The starting design was an 86-residue minibinder modelled against a Uma2 family endonuclease from Micromonosporaceae.

Target sequence: MAAPAQEWQWPSSWTEADLRHLPDDGHRYEVFDGSLLVTPPAGETHQDISARLLIALRAAAPDGWRVLQEIGLRCGGRLLIPDLVVLPPHAPRAEADYNDTRKVPPALVVEIESRSTVLMDRGSKPLVYSEAGIPAYWRVERDGTVHIHQQPDDGEPYKLLHTVRKGSTFQVDVPFPMLLDPAAIASR

Starting binder sequence: MKVTIRVDGVILVIVAPSKNGMSLEDLFREIDEAEEEYGEFLEIILPAEDPVAKAIEFTDESIRAVLARLDEKGYPFEILEDENDQ

Here is the predicted structure of the unmutated complex.
């Protein structure tokens, strides 16, 4: 006998369990301190940048490193879905659930700005990612500009290491050695 | 209960539940409508146990409290849409 369908109730606080009731419709559904955040599907420009950056990161990544798009991260009481995540080789695999940053944090999180996301990308998200122990955070603008943030060695909040713009390149060492070139990332 | 504002060029849609509730279907309709009208937006869907919303029973006053906090923190905003001017 099939179990009866559970009638949905407006959550007292939005949680990971509540996300199971949401459709797979291309919207991004995130949980932040009890509220549900919804952004529309990414447009072509955003996705082109994401794909170009994915290729660049994977080309530079040593064996065993994983570069993934739009996987869920559990950052304490927040459930976030960054545009790109770089996982070191010893990070456990979590295909069906959010990756718990307390187990092994990602080595890098990347957010590609859109008009939907820019307030969070510049504000609360870097604070959450830094608290989660993620050593590097890149914020990418639609013209390919990359703002490179890194935790100091003592685990303090991120500091801006460099902003690299179209027309120049920058050699990063974190998460692994890579020549970062905004012209190669920018959408045409 | 809904208000749509523009802050720093960003469309922000704030949704609070009514005390009679909102079905999941109604929630998805709201999201689709925001996408059709604005294209790019951030929607913030408040929980039922938000102390402000709970204390004032999900009225215009809970939305006013959110807007007052934005104003207090110095985020200039423009109201684009208020649910039925209520």
């Amino acid at each position: 006998m099939a179990a009866p369908a559970q009638e949905w109730q407006w959550p007292s606080s939005w949680t990971e369990a509540d996300l199971r009731h949401l459709p797979d419709d291309g919207h991004r559904y995130e949980v932040f301190d009890g509220s549900l955040l919804v952004t529309p599907p990414a447009g072509e420009t955003h996705q082109d940048i994401s794909a170009r950056l994915l290729i660049a990161l994977r080309a530079a990544a040593p064996d065993g490193w994983r570069v993934l798009q739009e996987i869920g991260l559990r950052c304490g009481g927040r459930l976030l879905i960054p545009d790109l995540v770089v996982l070191p080789p010893h990070a456990p695999r979590a295909e069906a659930d959010y990756n718990d940053t307390r187990k092994v944090p990602p080595a890098l999180v990347v957010e590609i700005e859109s008009r939907s996301t820019v307030l969070m990308d510049r504000g609360s998200k870097p604070l959450v990612y830094s608290e989660a122990g993620i050593p590097a955070y890149w914020r990418v603008e639609r013209d390919g500009t990359v703002h490179i943030h890194q935790q100091p060695d003592d685990g303090e909040p991120y500091k801006l290491l460099h902003t690299v713009r179209k027309g120049s390149t920058f050699q990063v060492d974190v998460p692994f050695p890579m020549l970062l070139d905004p012209a190669a990332i920018a959408s045409r | 209960m809904k208000v749509t504002i523009r802050v720093d060029g960003v469309i922000l849609v704030i949704v609070a539940p009514s005390k009679n509730g909102m079905s999941l279907e109604d929630l998805f309709r709201e999201i689709d409508e925001a996408e059709e009208e604005y294209g790019e937006f951030l929607e913030i869907i408040l929980p039922a146990e938000d102390p402000v919303a709970k204390a004032i029973e999900f009225t215009d006053e809970s939305i006013r409290a959110v807007l007052a906090r934005l104003d207090e923190k110095g985020y200039p905003f423009e109201i684009l849409e208020d649910e039925n001017d209520q």

The binder's third strand paired with a target strand, E43 and I45 making backbone hydrogen bonds to target V38 and L36. Its first helix lay against target W8, W14, L22, P23 and H27, while binder V7 and V10 touched target L119. All structures and binding outcomes here were computed, and none was measured.

## Variant 1: G39I and I44V

Introduced into the starting design, G39I and I44V produced a large predicted loss in binding. Binder G39 had grazed target P40, and I44 had rested on target L37, but the variant could not be placed reliably. Glycine allows backbone angles that isoleucine resists, so the loop may have been strained.

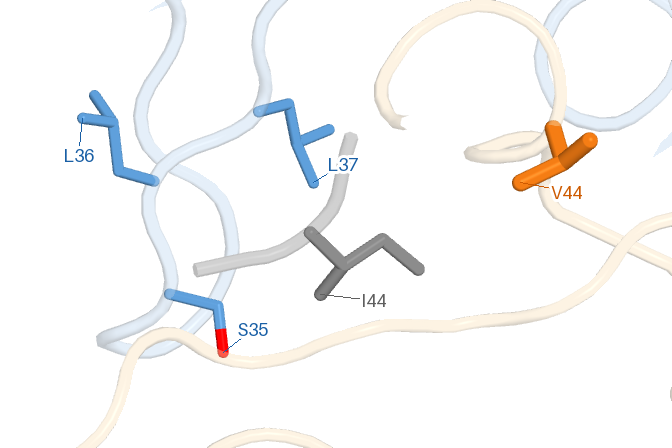
I44V laid onto the earlier pose near target S35, L36 and L37, with the old side chain gray, the new one orange and target residues blue. The close-ups each come from a single predicted structure, whose polar contacts are dashed; only those that persist from model to model count as bonds in the text.

## Variant 2: F28Q and I44V

Modelling placed F28Q with I44V above the starting design. Binder F28 had covered target L22 and P23, whereas glutamine only brushed P23. V44 kept the L37 contact, and binder I31 reached target Y29. The contacts offered no clear reason for the gain, but valine's tolerance here cast suspicion on G39I in the previous variant. Both edits were carried forward as the baseline.

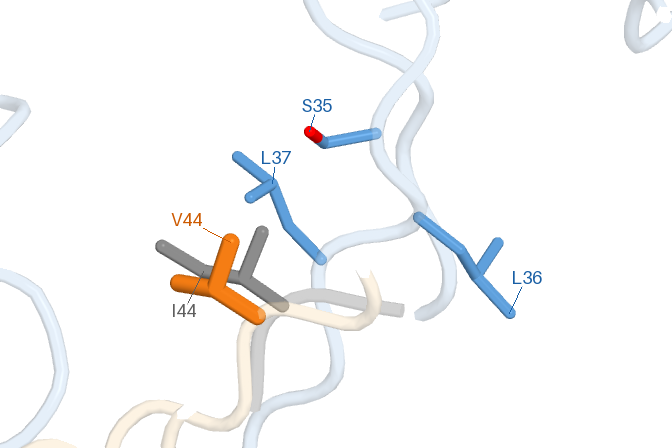
I44V beside target S35, L36 and L37.

## Variant 3: E35Y and L42R

With E35Y and L42R, affinity was expected to fall sharply. No dependable pose emerged. Binder E35 had hydrogen-bonded to target H27, and L42 had sat loosely near target L37, T39 and M120. Losing the carboxylate or crowding a charge into that space could each have been responsible.

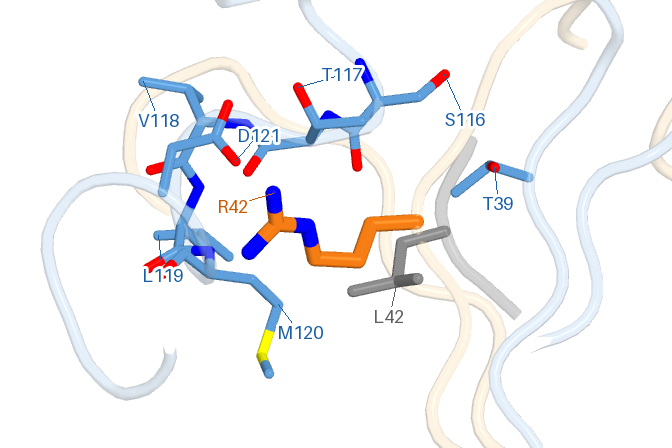
L42R laid onto the earlier pose near target T39 and S116 through D121.

## Variant 4: M22F and F41L

Adding M22F and F41L brought a large computed loss in binding. Binder position 22 still touched target W10. However, L41 leaned on target R115, giving up phenylalanine's contact with P40 and the backbone hydrogen bond to S116. Aromatic rings stack well on proline, which made F41L the likelier cause.

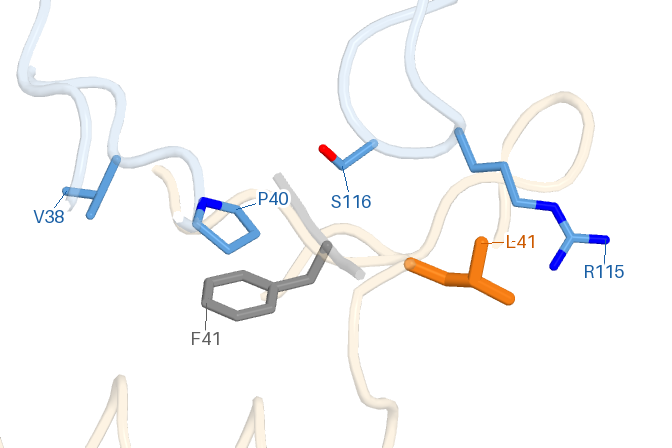
F41L among target V38, P40, R115 and S116.

## Variant 5: E43L

E43L was predicted to bind better than the baseline. Binder L43 preserved the backbone pairing with target V38 and added side-chain packing against it. A nonpolar neighbour probably suited that valine better than a charged one. The edit joined the baseline.

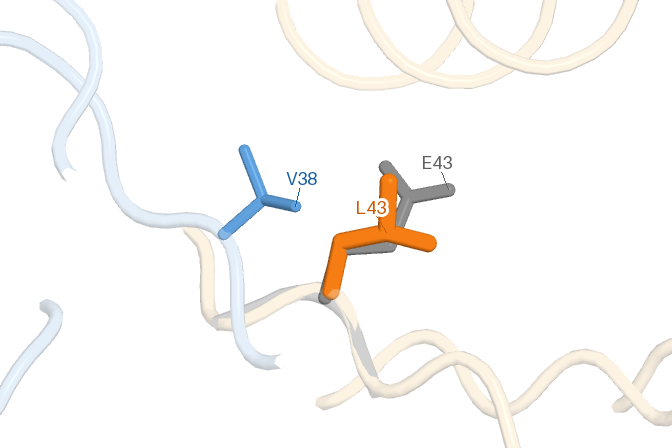
E43L beside target V38.

## Variant 6: R64K

With R64K, affinity was expected to stay put. Neither side chain, on the binder's second helix, made lasting contact with the target, and the charge was conserved. The baseline kept arginine.

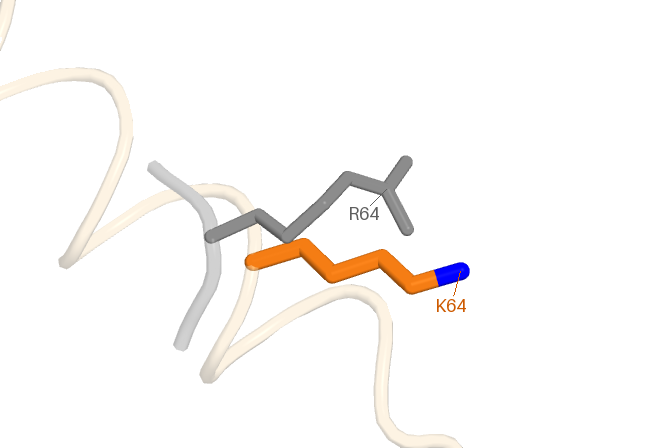
R64K, with no target residue close enough to draw.

## Variant 7: V7W, L27Y and L43W

Together, V7W, L27Y and L43W caused a steep drop in predicted binding. The original binder residues had touched target L119, W10 and V38, respectively. With large aromatic rings at all three, no credible pose was found. Crowding was plausible, but could not be traced to one site.

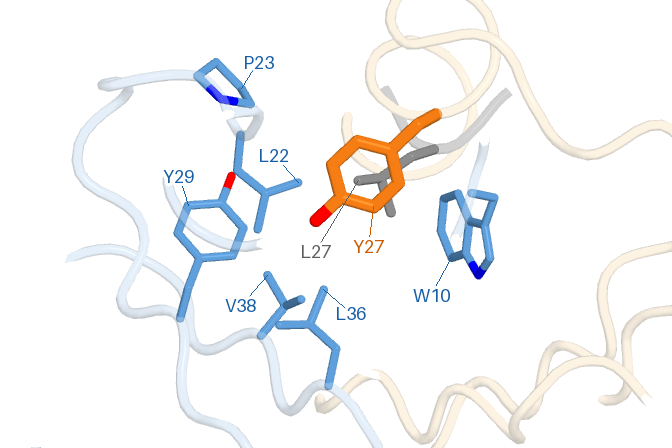
L27Y among target W10, L22, P23, Y29, L36 and V38.

## Variant 8: N20M, G21M and V44S

Modelling put N20M, G21M and V44S far below the baseline. The binder's placement became uncertain. Its N20 and G21 had only skimmed target W10, while V44 had packed against target L37. Serine may have weakened that nonpolar contact, or the methionines may have distorted the loop.

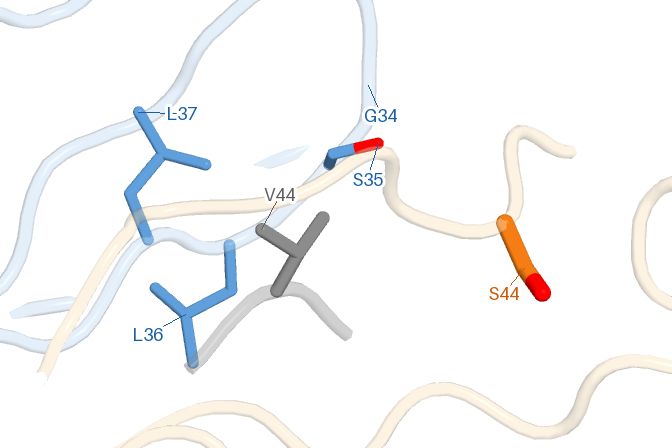
V44S laid onto the earlier pose near target G34 through L37.

## Variant 9: I45S

With I45S, affinity was expected to decrease. Binder S45 nevertheless kept its contacts with target W10 and L36, and added packing and a backbone hydrogen bond to W14. Binder P17, L27 and L46 also gained contacts with these tryptophans. The likely cost was burying a hydroxyl among nonpolar groups, so isoleucine stayed.

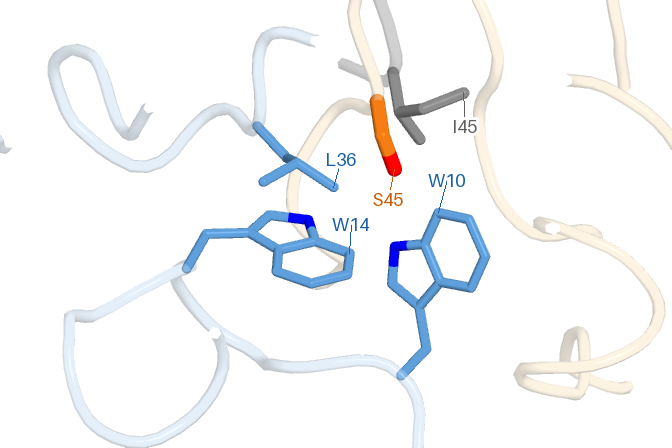
I45S among target W10, W14 and L36.

## Variant 10: E40D

E40D produced no net change in predicted binding. The shorter aspartate still touched target R115 but lost the salt bridge made by binder E40, suggesting that this ion pair contributed little. The edit was not kept.

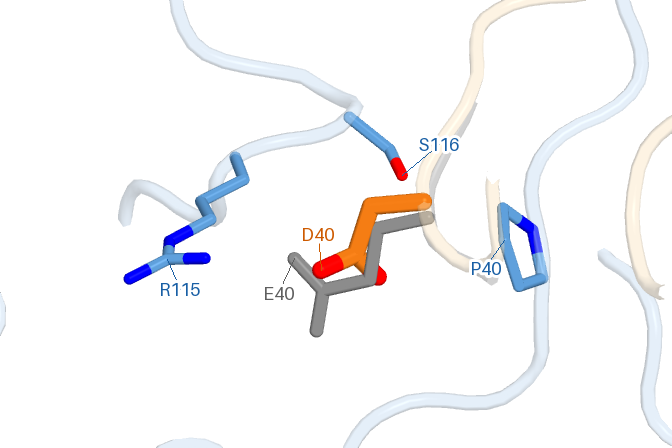
E40D near target P40, R115 and S116.

## Variant 11: L27M, I31L and I45V

L27M, I31L and I45V came out level with the baseline in the predictions. Binder M27 reached beyond target W10 to L22 and Y29, while L31 lost Y29 and V45 stopped packing on L36. These nonpolar swaps seemed mainly to redistribute contacts, and none was retained.

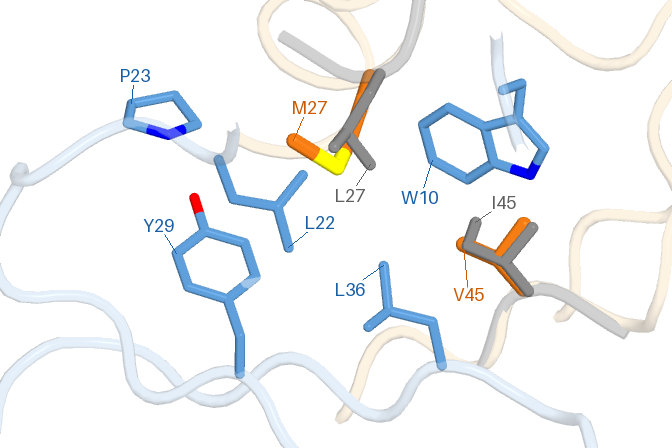
L27M and I45V near target W10, L22, P23, Y29 and L36.

## Variant 12: I31V, L42V and L43E

With I31V, L42V and L43E, affinity was expected to fall steeply. The pose shifted, and binder V44 replaced position 43 as the backbone partner of target V38. Binder F41 lost target P40 and S116, and V31 lost Y29. Glutamate at 43 had paired normally in the starting design, so it was unlikely to explain the slippage alone.

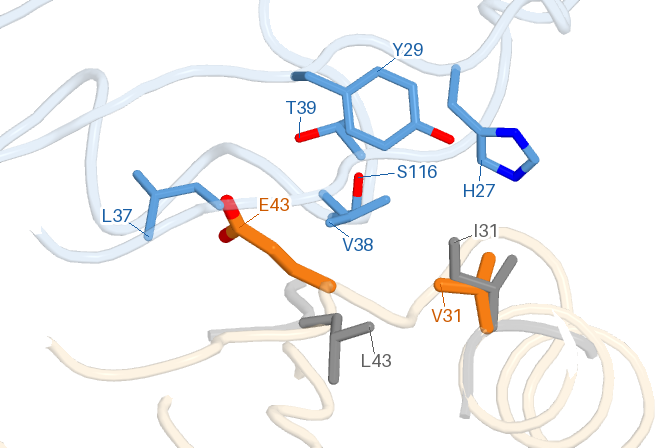
L43E and I31V near target H27, Y29, L37, V38, T39 and S116.

## Variant 13: L27F, V44R and L46F

Introducing L27F, V44R and L46F lowered predicted binding. Binder F27 extended from target W10 to L22, Y29, L36 and V38. R44 kept L37 and hydrogen-bonded to S35, which position 46 still only grazed. The extra contacts left the loss unexplained, though bulk or a partly buried charge may have contributed.

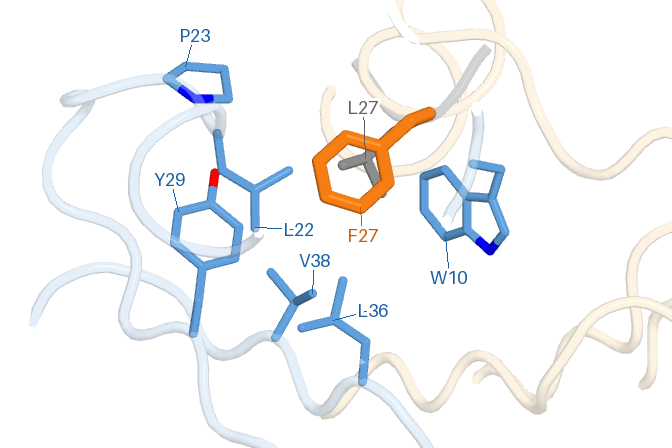
L27F among target W10, L22, P23, Y29, L36 and V38.

## Variant 14: I45A, A48S and G74E

Modelling placed I45A, A48S and G74E far above the baseline. Like serine earlier, binder A45 added packing and a backbone hydrogen bond to target W14, but it had no hydroxyl to bury. Binder S48 bonded to the backbone of target P11 through both its own backbone and its side chain, where alanine had made no steady contact. Position 74 stayed off the interface. Closer seating against the target's tryptophan loop may explain the gain, although no edit was isolated. All three entered the baseline.

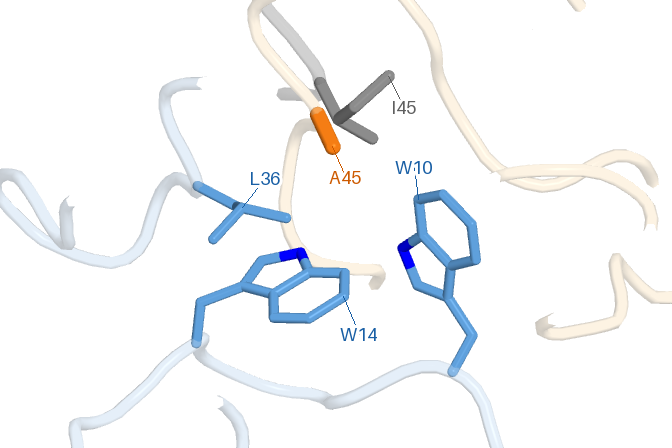
I45A among target W10, W14 and L36.

## Variant 15: I31R, P47L and R69T

With I31R, P47L and R69T, affinity was expected to drop sharply. Binder R31 gained a salt bridge to target D25 and a hydrogen bond to Y29, and T69 traded target S124 for R122. Binder L47 lost proline's contacts with target G34 and S35, while A45 lost its hydrogen bond to W14. Replacing the rigid proline may have unsettled this loop, and the edits were discarded.

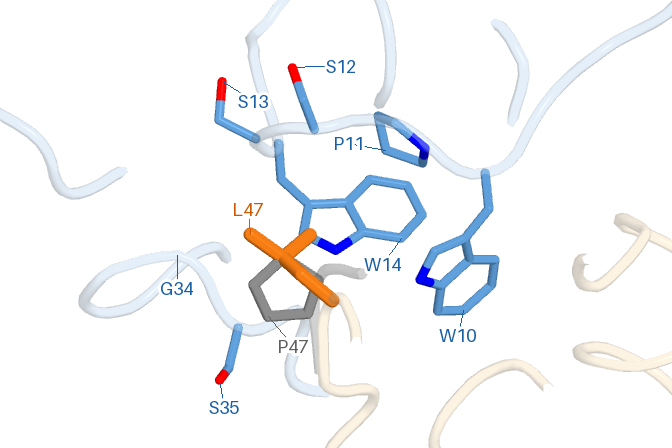
P47L near target W10 through W14, G34 and S35.

## What the target wants

The best design was variant 14, carrying F28Q, E43L, I44V, I45A, A48S and G74E. It had a confidently modelled interface and was predicted to bind far better than the start.

Final binder sequence: MKVTIRVDGVILVIVAPSKNGMSLEDLQREIDEAEEEYGEFLLVALPSEDPVAKAIEFTDESIRAVLARLDEKEYPFEILEDENDQ

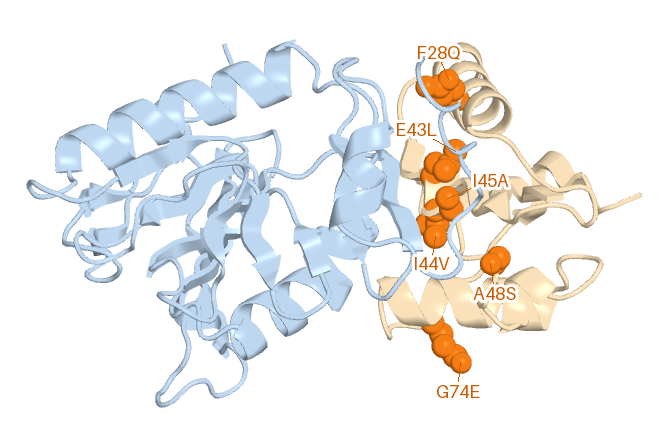
The final complex, with the target pale blue, the binder pale orange and changed side chains as orange spheres.

The predictions favored a binder strand paired with target L36 through V38, with leucine at 43, a compact nonpolar residue at 44 and alanine at 45, beside target W10 and W14. Flanking it, the best design had F41 against target P40, P47 against G34 and S35, and S48 bonded to P11. Its first helix offered aliphatic side chains at 27 and 31, and E35 for target H27.

The predictions argued against serine at 45 and, less certainly because edits came together, against replacing binder G39, F41 or P47 or adding several bulky residues at once. Extra contacts and salt bridges alone did not ensure better predicted binding.